# Reading a nanobody interface on a Holdemania massiliensis protein

The target is a glucosaminidase domain-containing protein from Holdemania massiliensis, possibly just one domain of it: MTVVELYQPDEPAYTSDMDVSWHEWQPIGKAAGVVPVALLDLAEEYNINPVYAAAVFVLETDWGSSSAWLNNHNPAGIRCGDRYCKYGTATDGLRRMMEIMADYYTNGLTTVAQQRSLWSETEDTEQIVQLMIQLAEGK

The starting binder is a 117-residue nanobody: QVQLQESGGGLVQAGGSLRLSCAASGSIFSIYAMGWYRQAPGKQRELVAVIISGRIRYADSVKGRFTISRDNAKNTVYLQMDSLRPEDTAVYYCNAYDRYYNFRFYWGQGTQVTVSS

Modelled complex:
């Protein structure tokens, strides 16, 4: 069974619904220099699938290069009026992103597909799943 | 602030149909998505159907049996439930979601749907 066969749009977004091996995942390869260590700590704190959390970060920040992330500590691109919200620290912004994902779970959106349907104005579930596969493979 | 008023629940025999309605009022311009969720006793609330701007998503368990629709002029969402099964028994909640400003879910009070065999 390949990593591709394991990841589907209905993959759990929450660690309580996933294999223990995902709970201990760490970024390798390309992601190791991009995904903040604090994101993995926060994913554990909020009980979020860490591969999914990393994929969202990578997609939303264009591999850590977005100005909202670099200048505003705002990985999710959250708006404050006409501007991106600015957070005091990178951890503050990452926490806000995790809070939104955890709130989705609390409101019954337990799978990757369910959460992306509300998060993105365009259907990006396949993009997120492909990123999760890439991250899990270390590429 | 968004208020949601649900109606249409009840008791029905397996194979039967019900139509749920939910009218939204208040700060309706902030609403990104509207939908239906359900919660059976001892289970976590789960998505049944949602309309997001024109995209529709159904839970796999209800595809082909349930139809969600929205009347934008009335700010009302409907759930037509056909071919009902005992496992569809739950409290059904109307939901509105404000993604743009507050990232906030608004919930109706729920309406009981009971499907007897």
């Amino acid at each position: 069974m390949t990593v591709v066969e394991l990841y589907q749009p209905d993959e759990p977004a929450y660690t309580s619904d996933m294999d223990v091996s995902w709970h201990e995942w760490q970024p390798i390869g390309k992601a190791a220099g991009v995904v903040p260590v604090a994101l993995l700590d926060l994913a554990e704190e909020y009980n979020i699938n860490p591969v999914y959390a990393a994929a969202v970060f990578v997609l939303e920040t264009d591999w850590g290069s977005s100005s909202a992330w670099l200048n505003n500590h705002n990985p999710a691109g959250i708006r404050c009026g006409d501007r991106y919200c600015k957070y005091g620290t990178a951890t503050d912004g990452l926490r806000r992103m995790m809070e939104i994902m955890a709130d989705y779970y609390t409101n019954g959106l337990t799978t990757v597909a369910q959460q992306r349907s509300l998060w993105s104005e365009t259907e990006d579930t396949e993009q997120i799943v492909q990123l999760m596969i890439q991250l899990a493979e270390g590429k | 602030q968004v208020q949601l008023q649900e109606s249409g629940g009840g008791l029905v025999q397996a194979g039967g149909s019900l139509r749920l309605s939910c009218a939204a009022s208040g700060s309706i311009f902030s609403i990104y998505a509207m939908g239906w969720y359900r919660q059976a006793p001892g289970k976590q609330r789960e998505l049944v159907a949602v309309i997001i701007s024109g995209r529709i998503r159904y839970a796999d368990s209800v595809k082909g049996r349930f139809t969600i629709s929205r009347d934008n002029a009335k700010n009302t969402v409907y759930l037509q439930m056909d071919s009902l099964r005992p496992e569809d028994t739950a409290v059904y909640y109307c939901n509105a979601y404000d993604r743009y400003y507050n990232f906030r879910f608004y919930w109706g009070q729920g309406t009981q749907v009971t499907v007897s065999s």

The site includes the target's loop A76–G81, helical residues around I100 and Y104, and a stretch from R116 to E123 that passes from helix into loop. Numbering is sequential along each chain, including the nanobody.

All structures and outcomes here come from computer modelling, not from measurement. Each design is compared with the parent, the best design so far.

## 1. Y97M

Q: What happens when Y97M puts a flexible methionine in CDR3?

A: The mutation is predicted to be deleterious. Binder Y97 hydrogen bonds to target Y104 and rests against both Y104 and L118. Methionine has neither ring nor hydroxyl, which may matter here, but the variant cannot be placed reliably on the target.

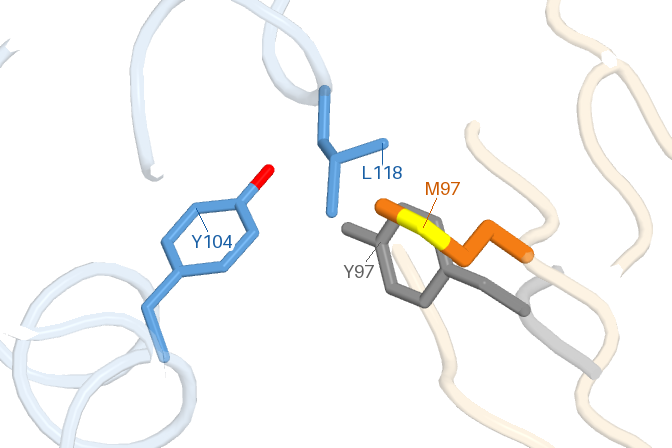
Y97M beside target Y104 and L118, with the old side chain gray, the new one orange and target residues blue. Only one of the repeated predictions is pictured each time, with dashes for its possible hydrogen bonds; the discussion ignores those that don't recur across predictions.

## 2. R99Y

Q: How does R99Y, exchanging a CDR3 charge for a ring, fare?

A: It is predicted to be deleterious. Binder R99 lies against target W119, hydrogen bonds to its backbone and forms a salt bridge with E121. Tyrosine cannot supply that charge, a possible cause, though its own placement is uncertain.

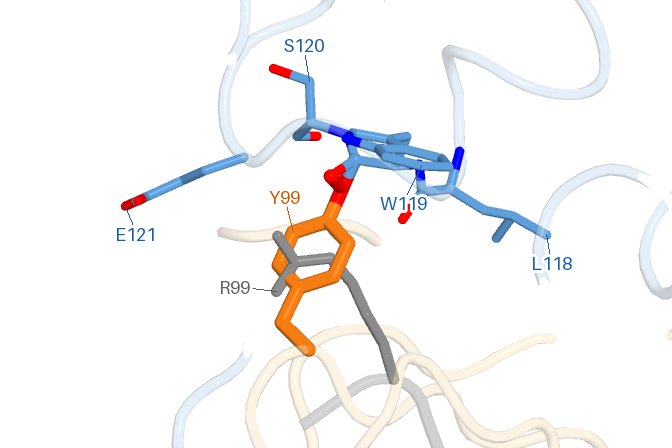
R99Y with target L118, W119, S120 and E121.

## 3. I52V

Q: What does trimming one carbon from CDR2 with I52V do?

A: The predicted effect is beneficial. Valine keeps isoleucine's contact with target L118 and gives up S117, while binder Y32 gains a hydrogen bond to the L118 backbone. The smaller side chain may let its neighbors settle better. This design becomes the parent.

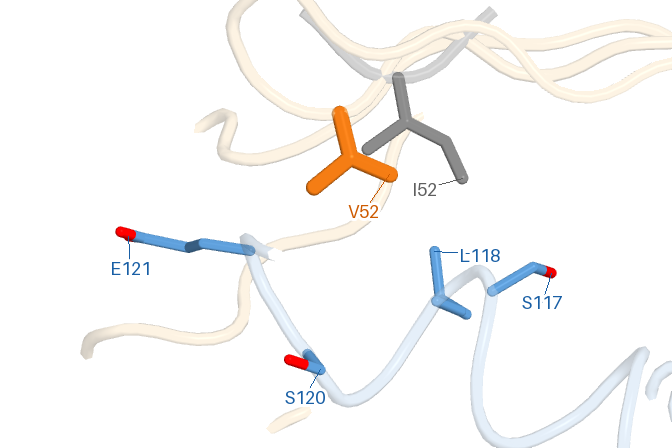
I52V with target S117, L118, S120 and E121.

## 4. F105K

Q: How does a lysine fare late in CDR3, as F105K?

A: This is predicted to be deleterious. Binder F105 covers target Y104, N107 and L118, a partly greasy patch that probably suits a ring better than a charge. No dependable binding arrangement emerges for the variant.

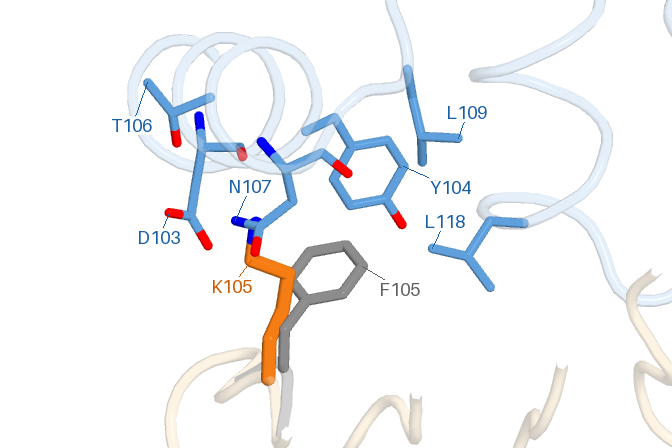
F105K, laid onto the parent's pose, near target Y104, N107 and L118.

## 5. Y97F

Q: What follows when Y97F removes just a hydroxyl from CDR3?

A: A deleterious effect is predicted. Phenylalanine could still lie against target Y104 and L118, but cannot make tyrosine's hydrogen bond to Y104. The pose is again uncertain. Together with Y97M, this suggests that a purely nonpolar side chain serves this position poorly.

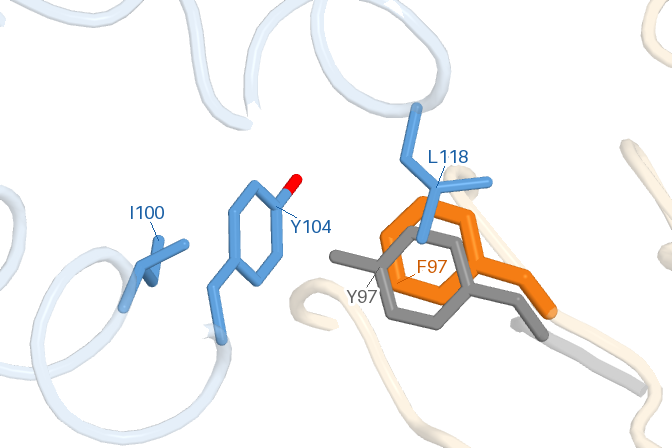
Y97F with target I100, Y104 and L118.

## 6. R99K

Q: What about R99K, which swaps one positive CDR3 residue for another?

A: The swap is predicted to be beneficial. In this parent, binder R99 makes only a hydrogen bond to the target W119 backbone, and lysine does the same, so the contacts do not explain the gain. The parent now carries I52V and R99K.

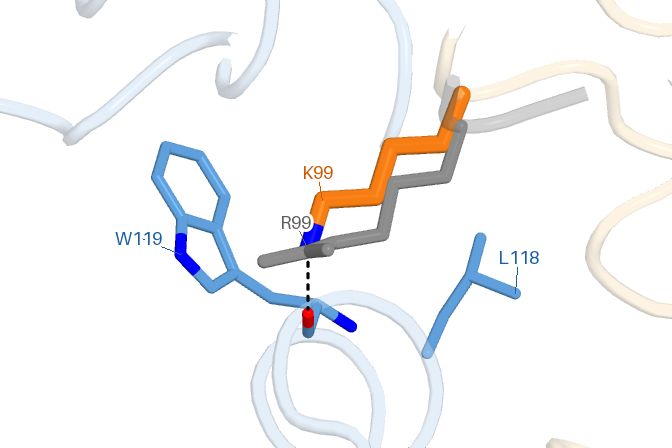
R99K with target L118 and W119.

## 7. R55A

Q: What happens when R55A cuts a CDR2 arginine down to a methyl group?

A: It is predicted to be deleterious. Binder R55 hydrogen bonds to the backbone of target S117, S120 and E121 and forms a salt bridge with E123. Alanine holds no lasting contact, and binder Y32 loses two backbone hydrogen bonds. Binder R57 picks up the S117 backbone, apparently too little to compensate.

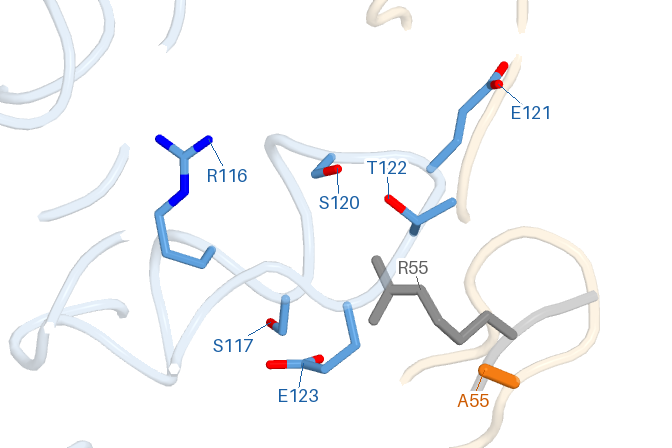
R55A with target S117 and S120–E123.

## 8. Y32K

Q: How does Y32K, a positive charge in CDR1, fare?

A: The prediction is strongly deleterious. Binder Y32 hydrogen bonds to the backbone of target L118 and W119 and leans on E121. Lysine might seem suited to that glutamate, yet the model finds no convincing pose. This parent may depend on the tyrosine's contacts.

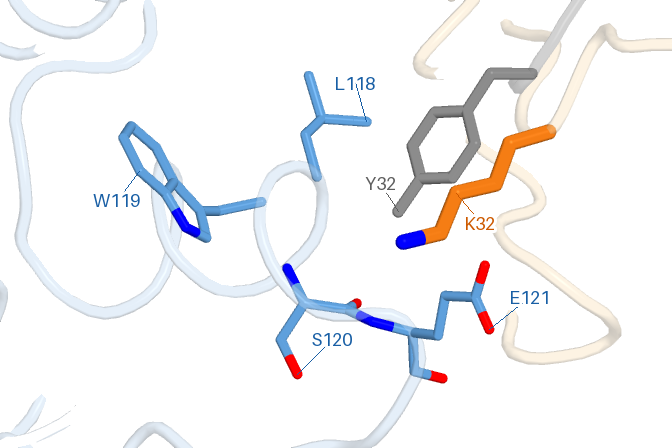
Y32K with target L118, W119, S120 and E121.

## 9. F105K with K99 present

Q: What does F105K do now that the parent carries R99K?

A: It is predicted to be strongly deleterious. Binder K105 forms a salt bridge with target D103 but abandons the ring's contacts with Y104, N107 and L118. Binder Y37 also loses target L109. Despite some new contacts elsewhere, an exposed ion pair seems a poor trade for that packing.

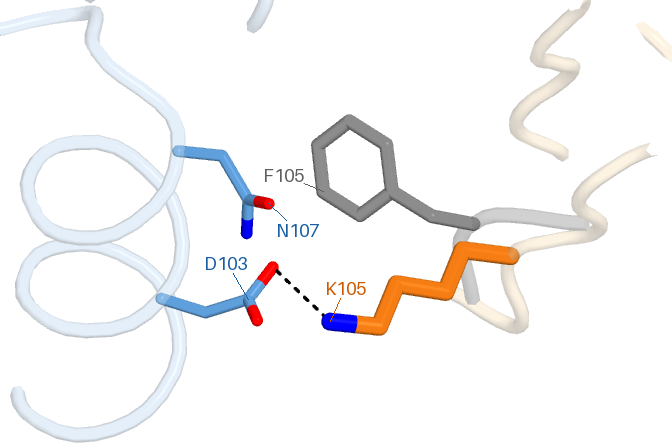
F105K near target D103 and N107, with the parent laid onto the variant's pose.

## 10. Y32N, V52I and R55H

Q: What comes of combining Y32N in CDR1 with V52I and R55H in CDR2?

A: The set is predicted to be strongly deleterious. It replaces two residues that hydrogen bond to the backbone within target S117–E121 with shorter ones, and restores isoleucine beside L118. The complex cannot be modelled with confidence, and no single mutation can be blamed.

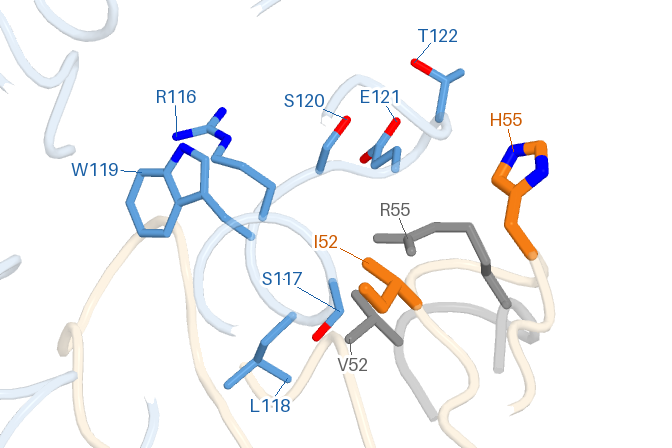
R55H and V52I along target R116–T122.

## 11. S53N, R55S and R57K

Q: How do three CDR2 mutations, S53N, R55S and R57K, fare together?

A: Their predicted effect is strongly deleterious. In the parent, binder S53 only grazes target E121, while both arginines hydrogen bond to S117 and pair with E123. The variant has no reliable pose. Losing R55 is a plausible contributor, given R55A, but is not isolated here.

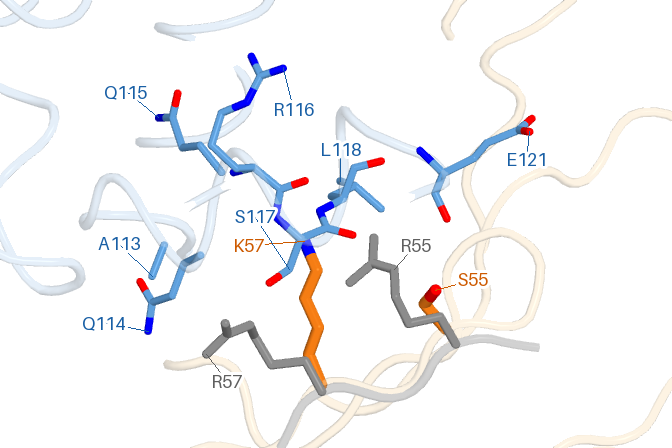
R57K and R55S, laid onto the parent's pose, near target A113–L118 and E121.

## 12. Y32K, R57N and Y97E

Q: What happens with Y32K, R57N and Y97E, one mutation in each CDR?

A: The combination is predicted to be strongly beneficial, and becomes the parent. Binder K32 keeps contact with target E121 but lacks tyrosine's backbone hydrogen bonds. Binder N57 rests on target S117 without arginine's salt bridge to E123, and binder E97 merely brushes L118.

Elsewhere, binder S53 gains a hydrogen bond to target E121 and binder Q44 reaches G108, while binder K99 releases the W119 backbone. These shifts do not clearly account for so large a gain, and no one mutation earns the credit. Y32K alone was strongly deleterious, so its effect evidently depends on its companions.

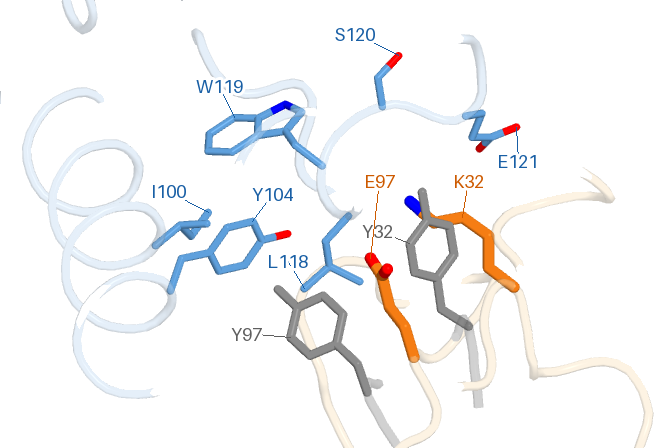
Y32K and Y97E with target I100, Y104 and L118–E121.

## 13. S53D, Y100F and F105Y

Q: What is the effect of S53D in CDR2 with Y100F and F105Y in CDR3?

A: Together they are predicted to be strongly deleterious. Binder D53 loses serine's hold on target E121, possibly through charge repulsion. Binder F100 keeps the backbone hydrogen bond to target G81 and adds contact with D82. Binder Y105 retains target Y104 but trades L118 for D103. Their separate effects are unknown.

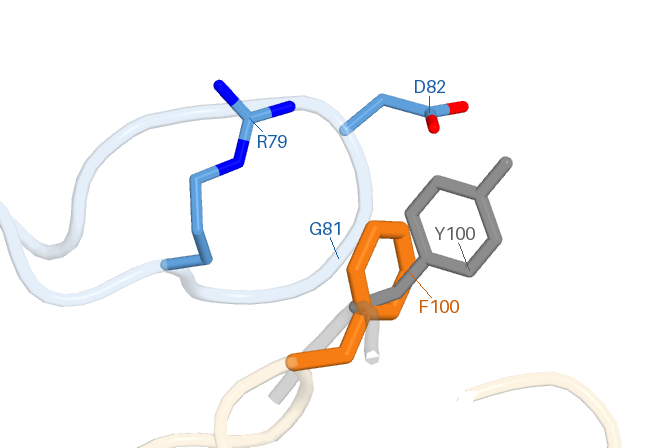
Y100F with target R79, G81 and D82.

## 14. Y101E

Q: How does Y101E, an acid in mid-CDR3, fare?

A: It is predicted to be deleterious. Binder Y101 lies against target C80 and G81, whereas glutamate only skims R79 and G81. A flat ring probably covers this loop better. Binder K32 and S53 also lose their packing on target E121.

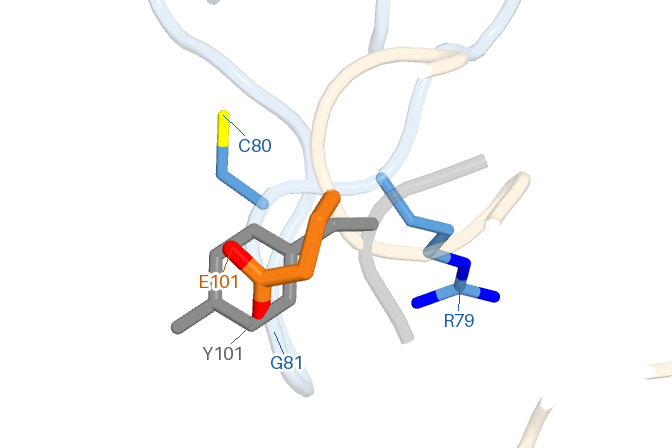
Y101E with target R79, C80 and G81.

## 15. F103L

Q: What does F103L, a smaller hydrophobe in CDR3, do?

A: A strongly deleterious effect is predicted. Binder F103 nestles among target I78, I100, Y104 and W119. Leucine keeps only I100 of these, adding a backbone hydrogen bond with R96. It probably fills this hydrophobic pocket too poorly.

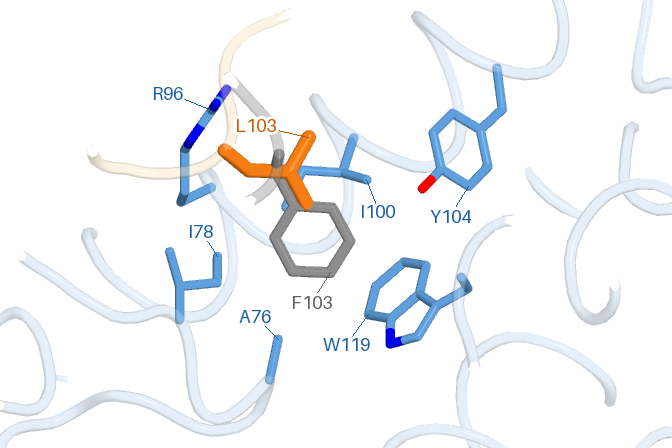
F103L with target I78, R96, I100, Y104 and W119.

## 16. F103Y

Q: And F103Y, which adds a hydroxyl at the same position?

A: This is also predicted to be strongly deleterious. Tyrosine keeps target I100 and Y104 and gains the backbone bond with R96, but loses I78 and W119, as leucine does. Both variants also loosen contact with target E121. The pocket appears to need phenylalanine's particular shape.

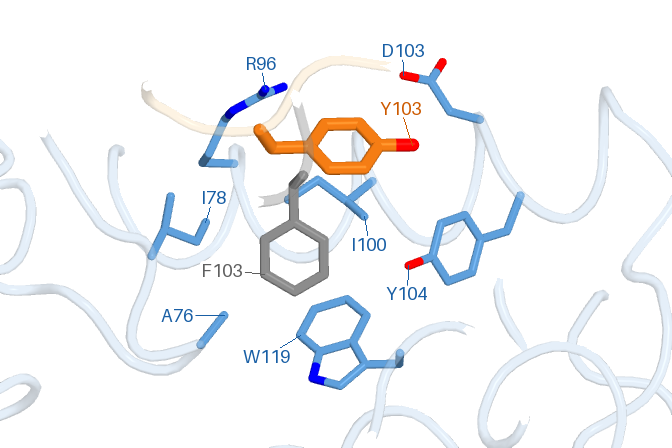
F103Y with target I78, R96, I100, Y104 and W119.

## 17. K32H

Q: What happens when K32H puts a small ring in CDR1?

A: The mutation is predicted to be strongly deleterious. Histidine leaves target E121 and only grazes L118. Binder V52 and S53 also lose contacts with E121, and binder N102 loses its bond to the target G77 backbone. In this parent, lysine's reach and charge may help position the loops.

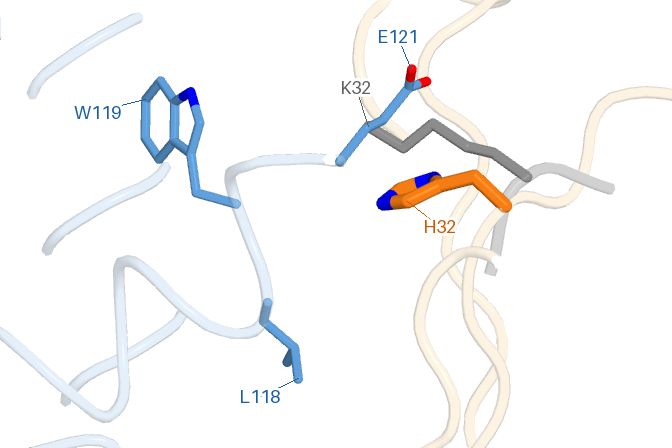
K32H with target L118, W119 and E121.

## 18. N57Q

Q: How does N57Q, lengthening a CDR2 amide by one carbon, fare?

A: It is predicted to be strongly deleterious. Glutamine hydrogen bonds to target S117, where asparagine simply rests against it. However, binder K32, V52 and S53 each lose a contact with target E121, suggesting that the longer side chain shifts the neighboring loops.

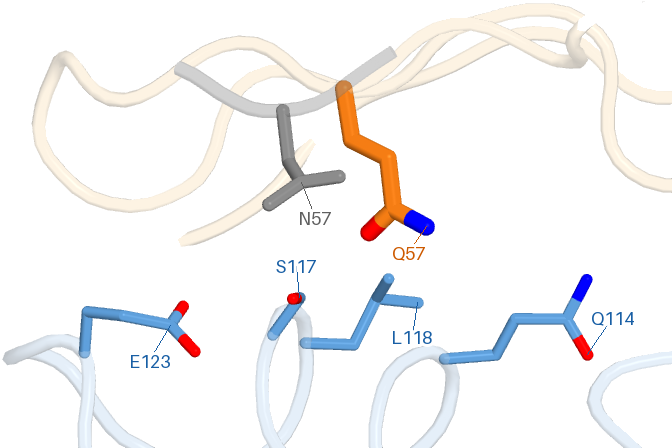
N57Q with target Q114, S117, L118 and E123.

## What this target wants from a binder

The best design is design 12, which carries Y32K, I52V, R57N, Y97E and R99K and has a confidently predicted interface far better than the starting one: QVQLQESGGGLVQAGGSLRLSCAASGSIFSIKAMGWYRQAPGKQRELVAVIVSGRINYADSVKGRFTISRDNAKNTVYLQMDSLRPEDTAVYYCNAEDKYYNFRFYWGQGTQVTVSS

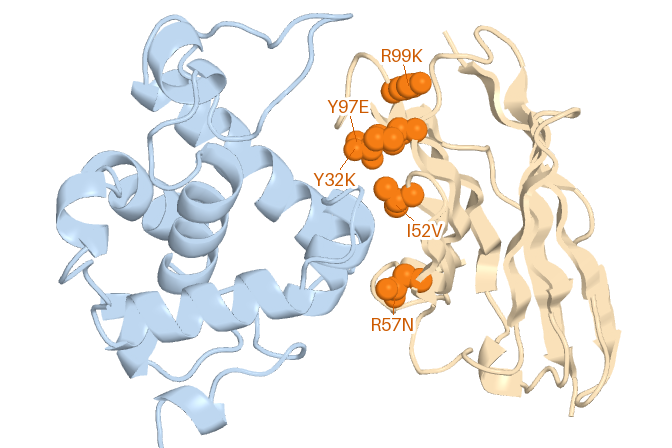
The final complex, with the target pale blue, the binder pale orange and side chains that differ from the start as orange spheres.

In CDR3, the predictions favor aromatic packing: binder F103 among target I78, I100, Y104 and W119, binder F105 on Y104 and L118, and binder Y101 on C80 and G81. Binder Y100 and N102 add hydrogen bonds to the backbone of the target's G77–G81 loop. From the framework, binder Y37, Q44 and W107 meet the target between Y105 and L109.

Along target S117–E123, they favor binder R55 for backbone hydrogen bonds and the salt bridge to E123, a compact V52 on L118, and a short N57 on S117. Binder K32 and S53 sit against target E121. Lysine is preferred at binder 99, although it has no steady contact in the final complex. K32, N57 and E97 are best kept as a set, since their benefit appears only as a combination.

The predictions argue against shortening binder R55, putting a charge at 101 or 105, placing leucine or tyrosine at 103 and, in the early parents, making 97 purely nonpolar. They also discourage pursuing a single new hydrogen bond or salt bridge at the cost of the surrounding packing.